The surface this binder covers, on a DUF1801 domain-containing protein from Aquimarina, runs from a group of helices across a loop to a patch of strands, mixing hydrophobic side chains with polar and charged ones. The binder is a 65-residue miniprotein. All structures and effects on binding here are computed estimates, untested by experiment.

Target sequence: MSSRDRYTEIINGMKSDDKQLQWHTMVKWCTLWIDVEKKELKPLLELIKECKEVGFWECYYPSQSHYALGLSLGKNYDERYNLPMVYIRYNADKNNFDVQYQKGQGGETTRVDCGSKLSENHFKSITHWLGDKKNNSRDPENE

Starting binder: MKFEVELRYDPELDTYYVYLWPEGEDPDDISDRTTITFPAPDKDEAIELFEFVKENAKAIFDALR

Each variant makes substitutions in the best binder so far, which we call the template.

Compare the D62→L, L64→Q variant with the template: which is predicted to bind more tightly? The template. In the binder's helix, L64 rests against target I10, I11, M14 and W29, while D62 only grazes target Y77. The variant cannot be placed reliably. Polar glutamine probably suits that hydrophobic patch poorly, though either substitution could be responsible.

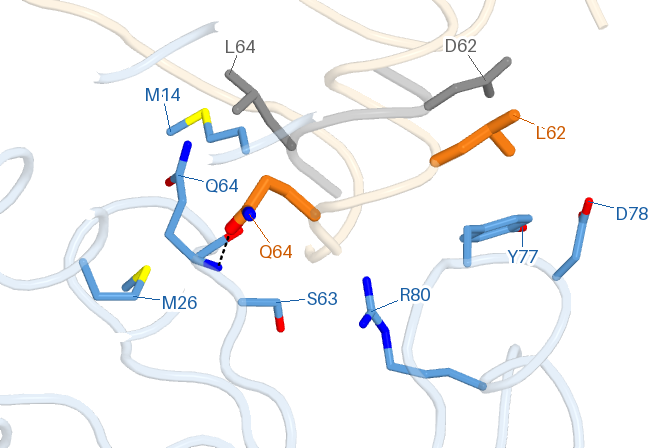
L64→Q and D62→L, with old side chains gray, new ones orange, and target residues, including M14, Q64 and Y77, blue. The close-ups each come from a single predicted structure, whose polar contacts are dashed; a bond that most other predictions lack is treated as absent in the text.

Judge L13→I, D32→N and F38→Y together: does predicted binding drop? Yes, it drops, and no dependable binding position emerges. Of the three original residues, only F38, on the third strand, steadily touches the target, at Y7. An added hydroxyl may fit badly there, but the two loop changes could also matter.

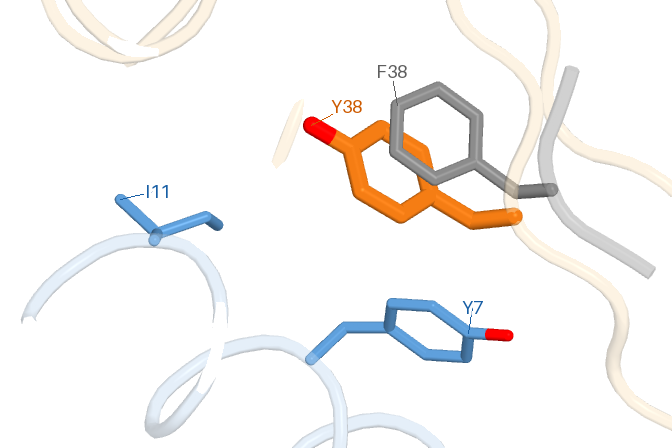
F38→Y beside target Y7 and I11.

Would you expect the D62→N, A63→S variant to bind more tightly or more loosely? More tightly, by prediction, and it becomes the template. Where D62 hardly reached the target, N62 meets target N76 and hydrogen-bonds to the backbone of Y77 and D78. Removing a negative charge near target D78 plausibly helps. Binder S63 also adds target M14 to its K15 contact, and binder Y17 gains a hydrogen bond to target E37.

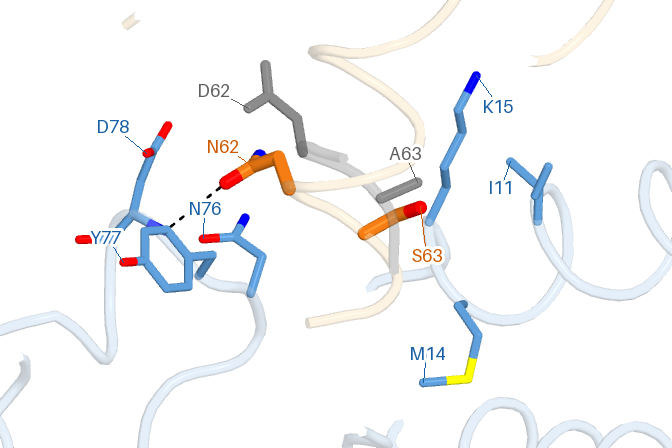
D62→N and A63→S with target M14, K15, N76, Y77 and D78.

Which is modelled to bind more tightly, the template or its Y17→L, A40→V, F52→Y variant? Neither; they look equivalent, so the template stays. Valine reaches target S3 and Y7, but leucine gives up the bond to target E37, and Y52 only skims target R4 and I11. Gains and losses may cancel.

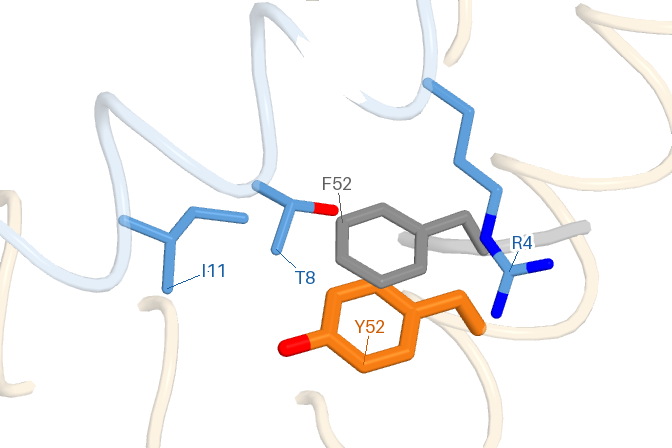
F52→Y near target R4, T8 and I11.

Consider F52→T alone: does computed binding fall? Yes, it falls. The helix's phenylalanine spans target R4 and I11, whereas threonine reaches only I11. Other contacts rearrange, with binder F38 leaving target Y7. Since the variant carrying tyrosine held level, a large ring seems useful here.

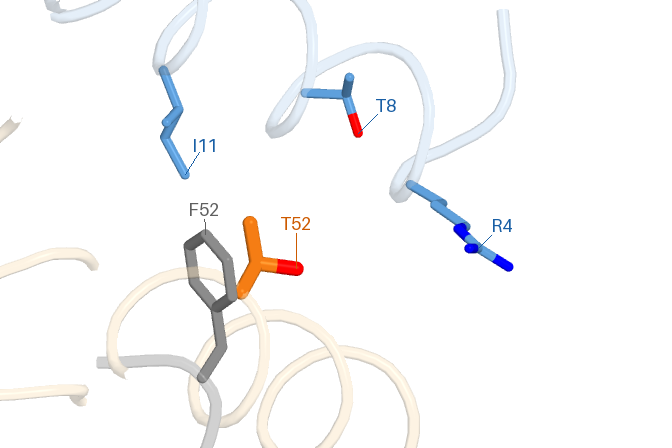
F52→T near target R4, T8 and I11.

Can you tell whether I36→T with E45→Y tightens or loosens binding? The prediction is far looser, with no trustworthy placement. In the template, I36 lies against target W29 and E45 hydrogen-bonds to target S3. Threonine offers less hydrophobic surface and tyrosine is bulkier than glutamate; either could upset the fit.

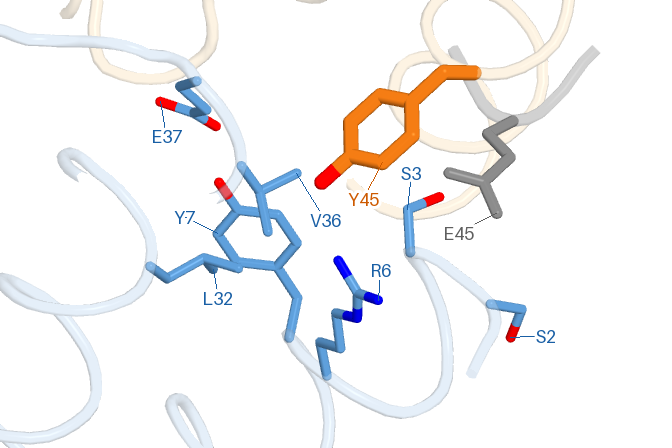
E45→Y with target S2, S3, R6 and Y7.

Set T15→V with R33→N against the template: which has the better predicted binding? The variant, and both substitutions carry forward. Valine settles against target V36, which threonine only brushed. In the binder's loop, R33 made glancing contact with target S65; the shorter N33 meets target Y87 and hydrogen-bonds to Q100, as does the backbone of binder S31. A neutral amide may suit this patch, which already holds arginines.

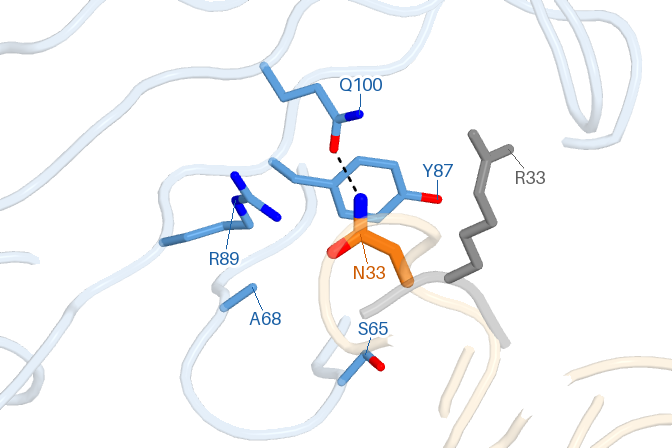
R33→N among target S65, Y87, R89 and Q100.

Judge R65→I: does modelled binding drop? No, it climbs, giving a new template. The terminal arginine's hydrogen bonds to target S63 and Y87 go, but isoleucine keeps the backbone bond to target R80 and leans on Y77. Binder N33 also gains a bond to target Q102. A compact hydrophobic residue apparently serves this end well.

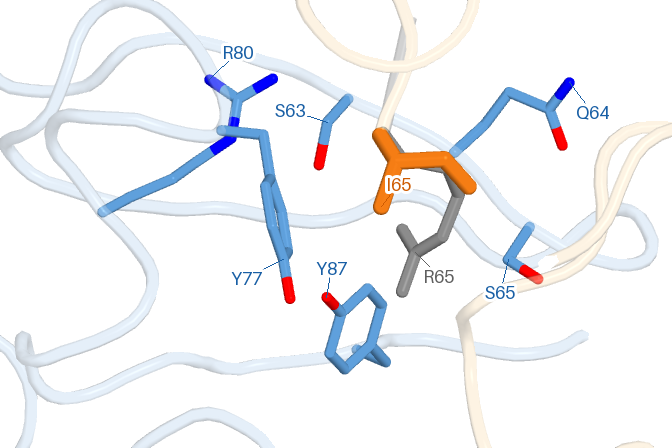
R65→I with target S65, Y77, R80 and Y87.

Would you say the E45→W variant binds more tightly or more loosely? More loosely, in the model. Tryptophan still hydrogen-bonds to target S3 and even adds contact with Y7, so the contacts do not explain the loss. Glutamate's negative charge may be favored near the start of that target helix.

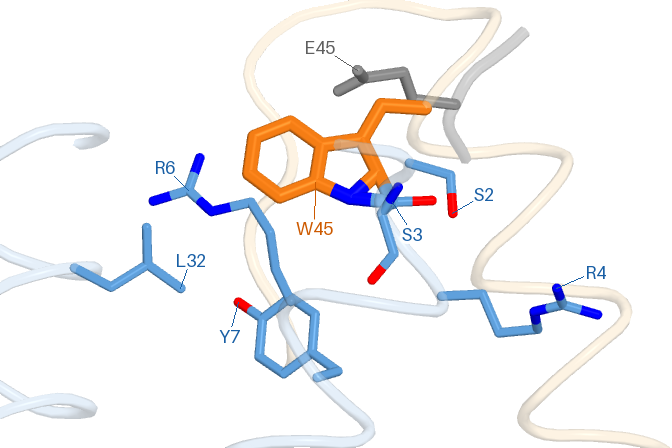
E45→W beside target S3, R4 and Y7.

Compare Y19→F, L49→Y and L64→P with the template: which should bind more tightly? The template, by a wide predicted margin; the variant finds no convincing position. Binder Y19 has no steady contact, L49 touches target Y7, and L64 nestles among target I11, M14 and W29 while bonding backbone to backbone with Q64. Proline lacks a backbone NH and disrupts helices, making it a likely but unproven culprit.

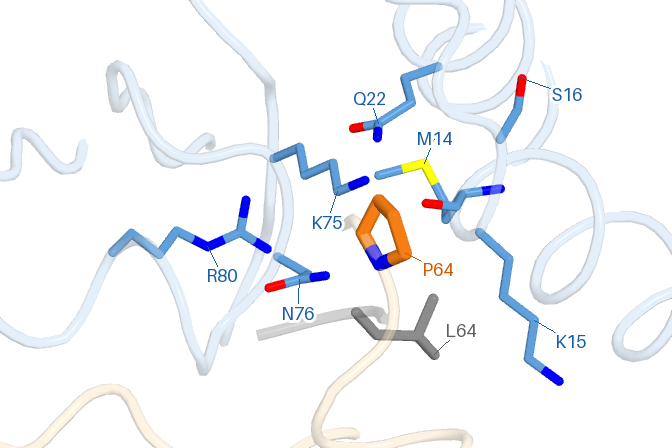
L64→P, overlaid on the template's pose, near target M14, K15 and R80.

Take N33→Q with P41→S: does predicted binding drop? Yes, steeply. The longer glutamine trades the bond to target Q102 for bonds to S65 and R89, keeping Q100. Serine loses proline's faint contact with target S3 and V36, and binder Y17 loses its bond to target E37. These contacts hardly explain so large a fall; losing proline's rigidity may contribute.

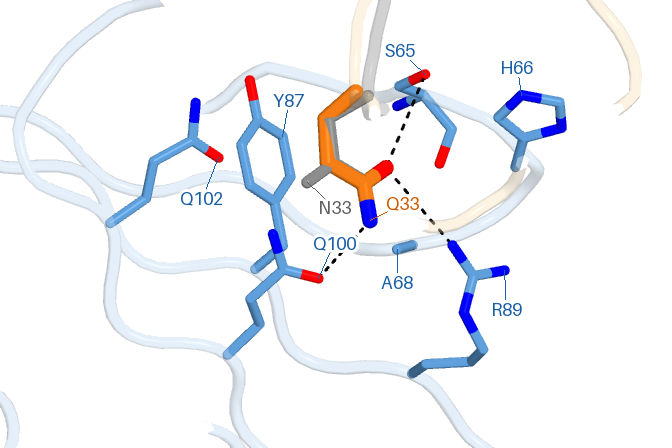
N33→Q among target S65, R89, Q100 and Q102.

Do T34→K, E45→S and F52→Y make binding tighter or looser? Neither; it is predicted to be about the same, and the template stays. Lysine loses the backbone bond to target S65, serine the bond to target S3, and tyrosine the contact with target R4. New contacts, from binder V15 to target V36 and binder F38 to target I11, may compensate.

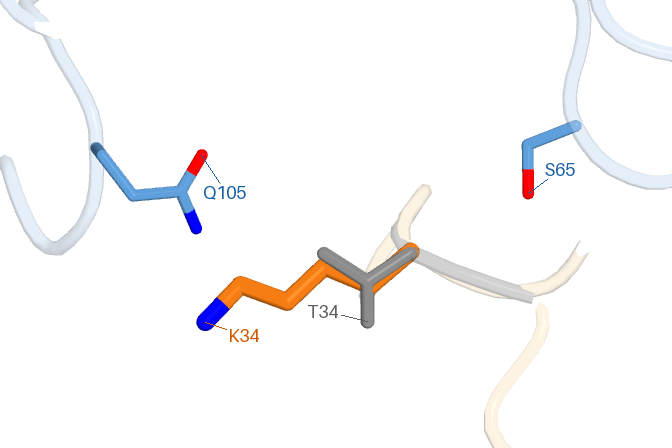
T34→K beside target S65 and Q105.

Weigh S31→D, N33→M and T37→I against the template: which is computed to bind better? They look equivalent, so nothing carries forward. Aspartate forms salt bridges with target R89 and R111, and isoleucine fits against target H66 and Y67. Methionine spreads over target S65, A68, Y87 and Q100 but lacks asparagine's side-chain hydrogen bonds, perhaps offsetting those gains.

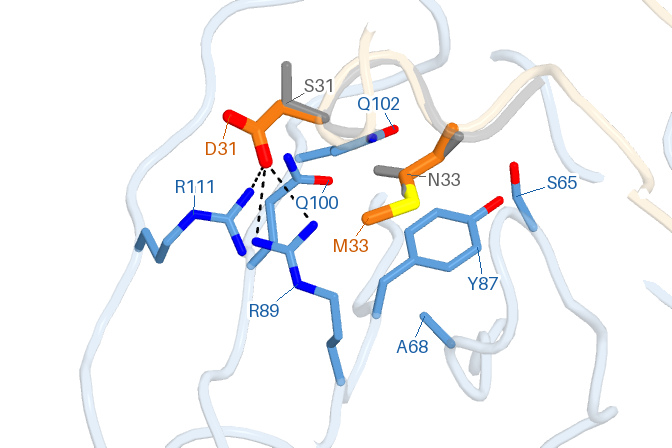
N33→M and S31→D with target Y87, R89, Q100 and R111.

Judge M1→P with N33→G: does expected binding fall? Yes, sharply. Proline loses methionine's contact with target Y77. Glycine makes a backbone bond to target S65 but gives up Y87, Q100 and Q102, and binder T35 loses its backbone pairing with target H66. An emptier, more flexible loop is one plausible cause.

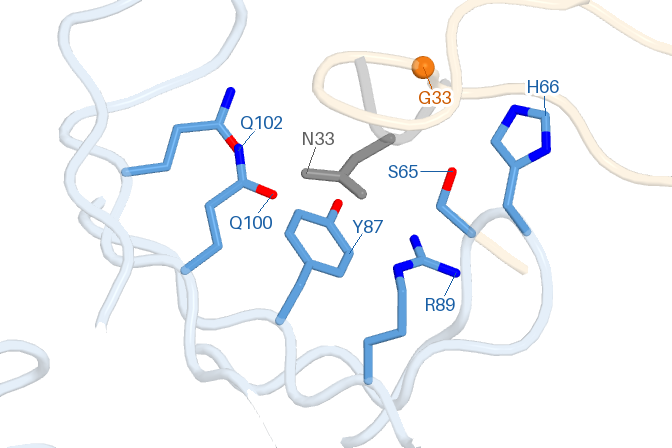
N33→G near target S65, Y87, Q100 and Q102.

Would you expect F61→T with I65→M to bind more tightly or more loosely? Far more loosely, by prediction. Methionine touches a broad target stretch, including S63, A68 and Y87, but abandons Y77 and the backbone bond to R80. Threonine scarcely reaches target Y77, where F61 rested. Uncovering that ring may cost more than the new contacts return.

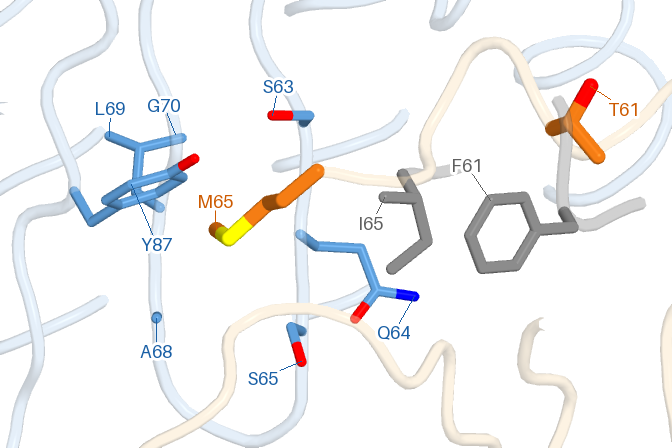
I65→M and F61→T with target S63, S65, A68 and Y87.

Between the template and the A40→V, E48→D variant, which has the tighter modelled binding? The variant, which becomes the template. Valine firms up a marginal contact with target S3, and aspartate turns simple contact with target R4 into a salt bridge. That charge pair is an appealing explanation, although neither substitution is tested alone.

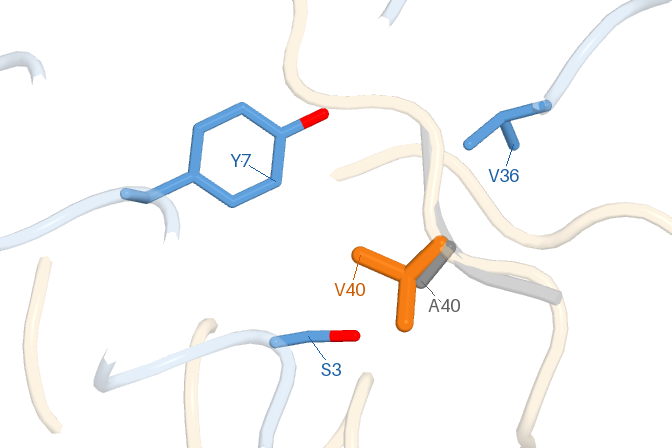
A40→V beside target S3, Y7 and V36.

Consider I30→W, T37→I and S63→A: does predicted binding drop? No, it rises, and all three are kept. Tryptophan retains contact with target H66 and R89 and adds Y67. Binder I37 covers target H66 and Y67, where threonine only brushed Y67, while the restored alanine stays against target K15. Fuller burial of those two target rings probably helps.

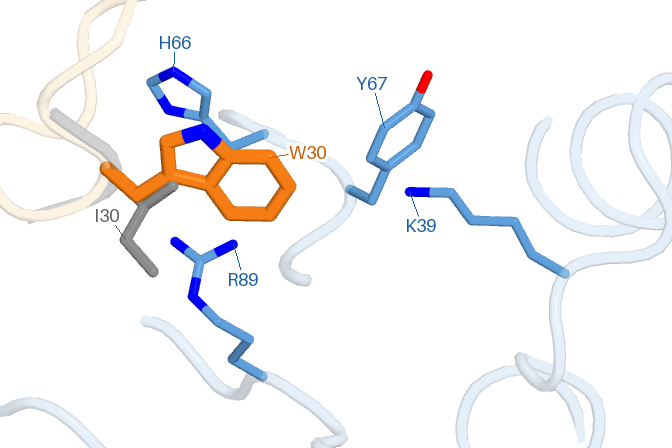
I30→W with target H66, Y67 and R89.

Can you tell whether D29→P, E45→R and L49→A tighten or loosen binding? They loosen it greatly, in the model. Arginine forfeits the bonds to target S3 and brings positive charge close to target R4, suggesting repulsion. Alanine still touches target Y7 and proline, like aspartate, only grazes target H66, but binder W30 leaves target H66 and Y67, so the damage may be shared.

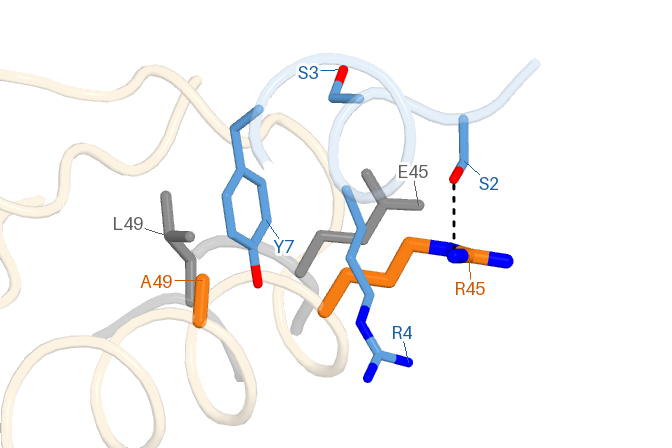
E45→R and L49→A near target S2, S3, R4 and Y7.

The best design is therefore the template that emerges from I30→W, T37→I and S63→A. It differs from the start by T15→V, I30→W, R33→N, T37→I, A40→V, E48→D, D62→N and R65→I, and is predicted to bind far better, through a confidently modelled interface.

Final binder: MKFEVELRYDPELDVYYVYLWPEGEDPDDWSDNTTIIFPVPDKDEAIDLFEFVKENAKAIFNALI

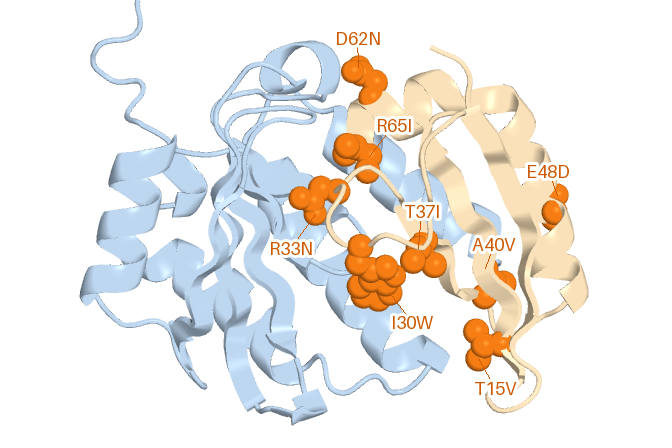
The final complex, with the target pale blue, the binder pale orange, and side chains that differ from the start as orange spheres.

What, then, does this target want from a binder? At the end of the binder's helix, the predictions favor hydrophobic L64 against target I11, M14 and W29, F61 and I65 around target Y77, and neutral N62 bonding to the nearby target backbone. Earlier in the helix, they favor acidic E45 and D48 facing target S3 and R4, with an aromatic ring at 52. In the loop and third strand, they favor a short amide at 33 for target Q100 and Q102, and hydrophobic bulk at 30 and 37 over target H66 and Y67.

The predictions discourage large aromatic or positive residues at binder position 45, threonine at 52 or 61, glutamine or proline at 64, and glycine or glutamine at 33. Most of these appear only alongside other substitutions, so the warnings against E45→W and F52→T are the best supported.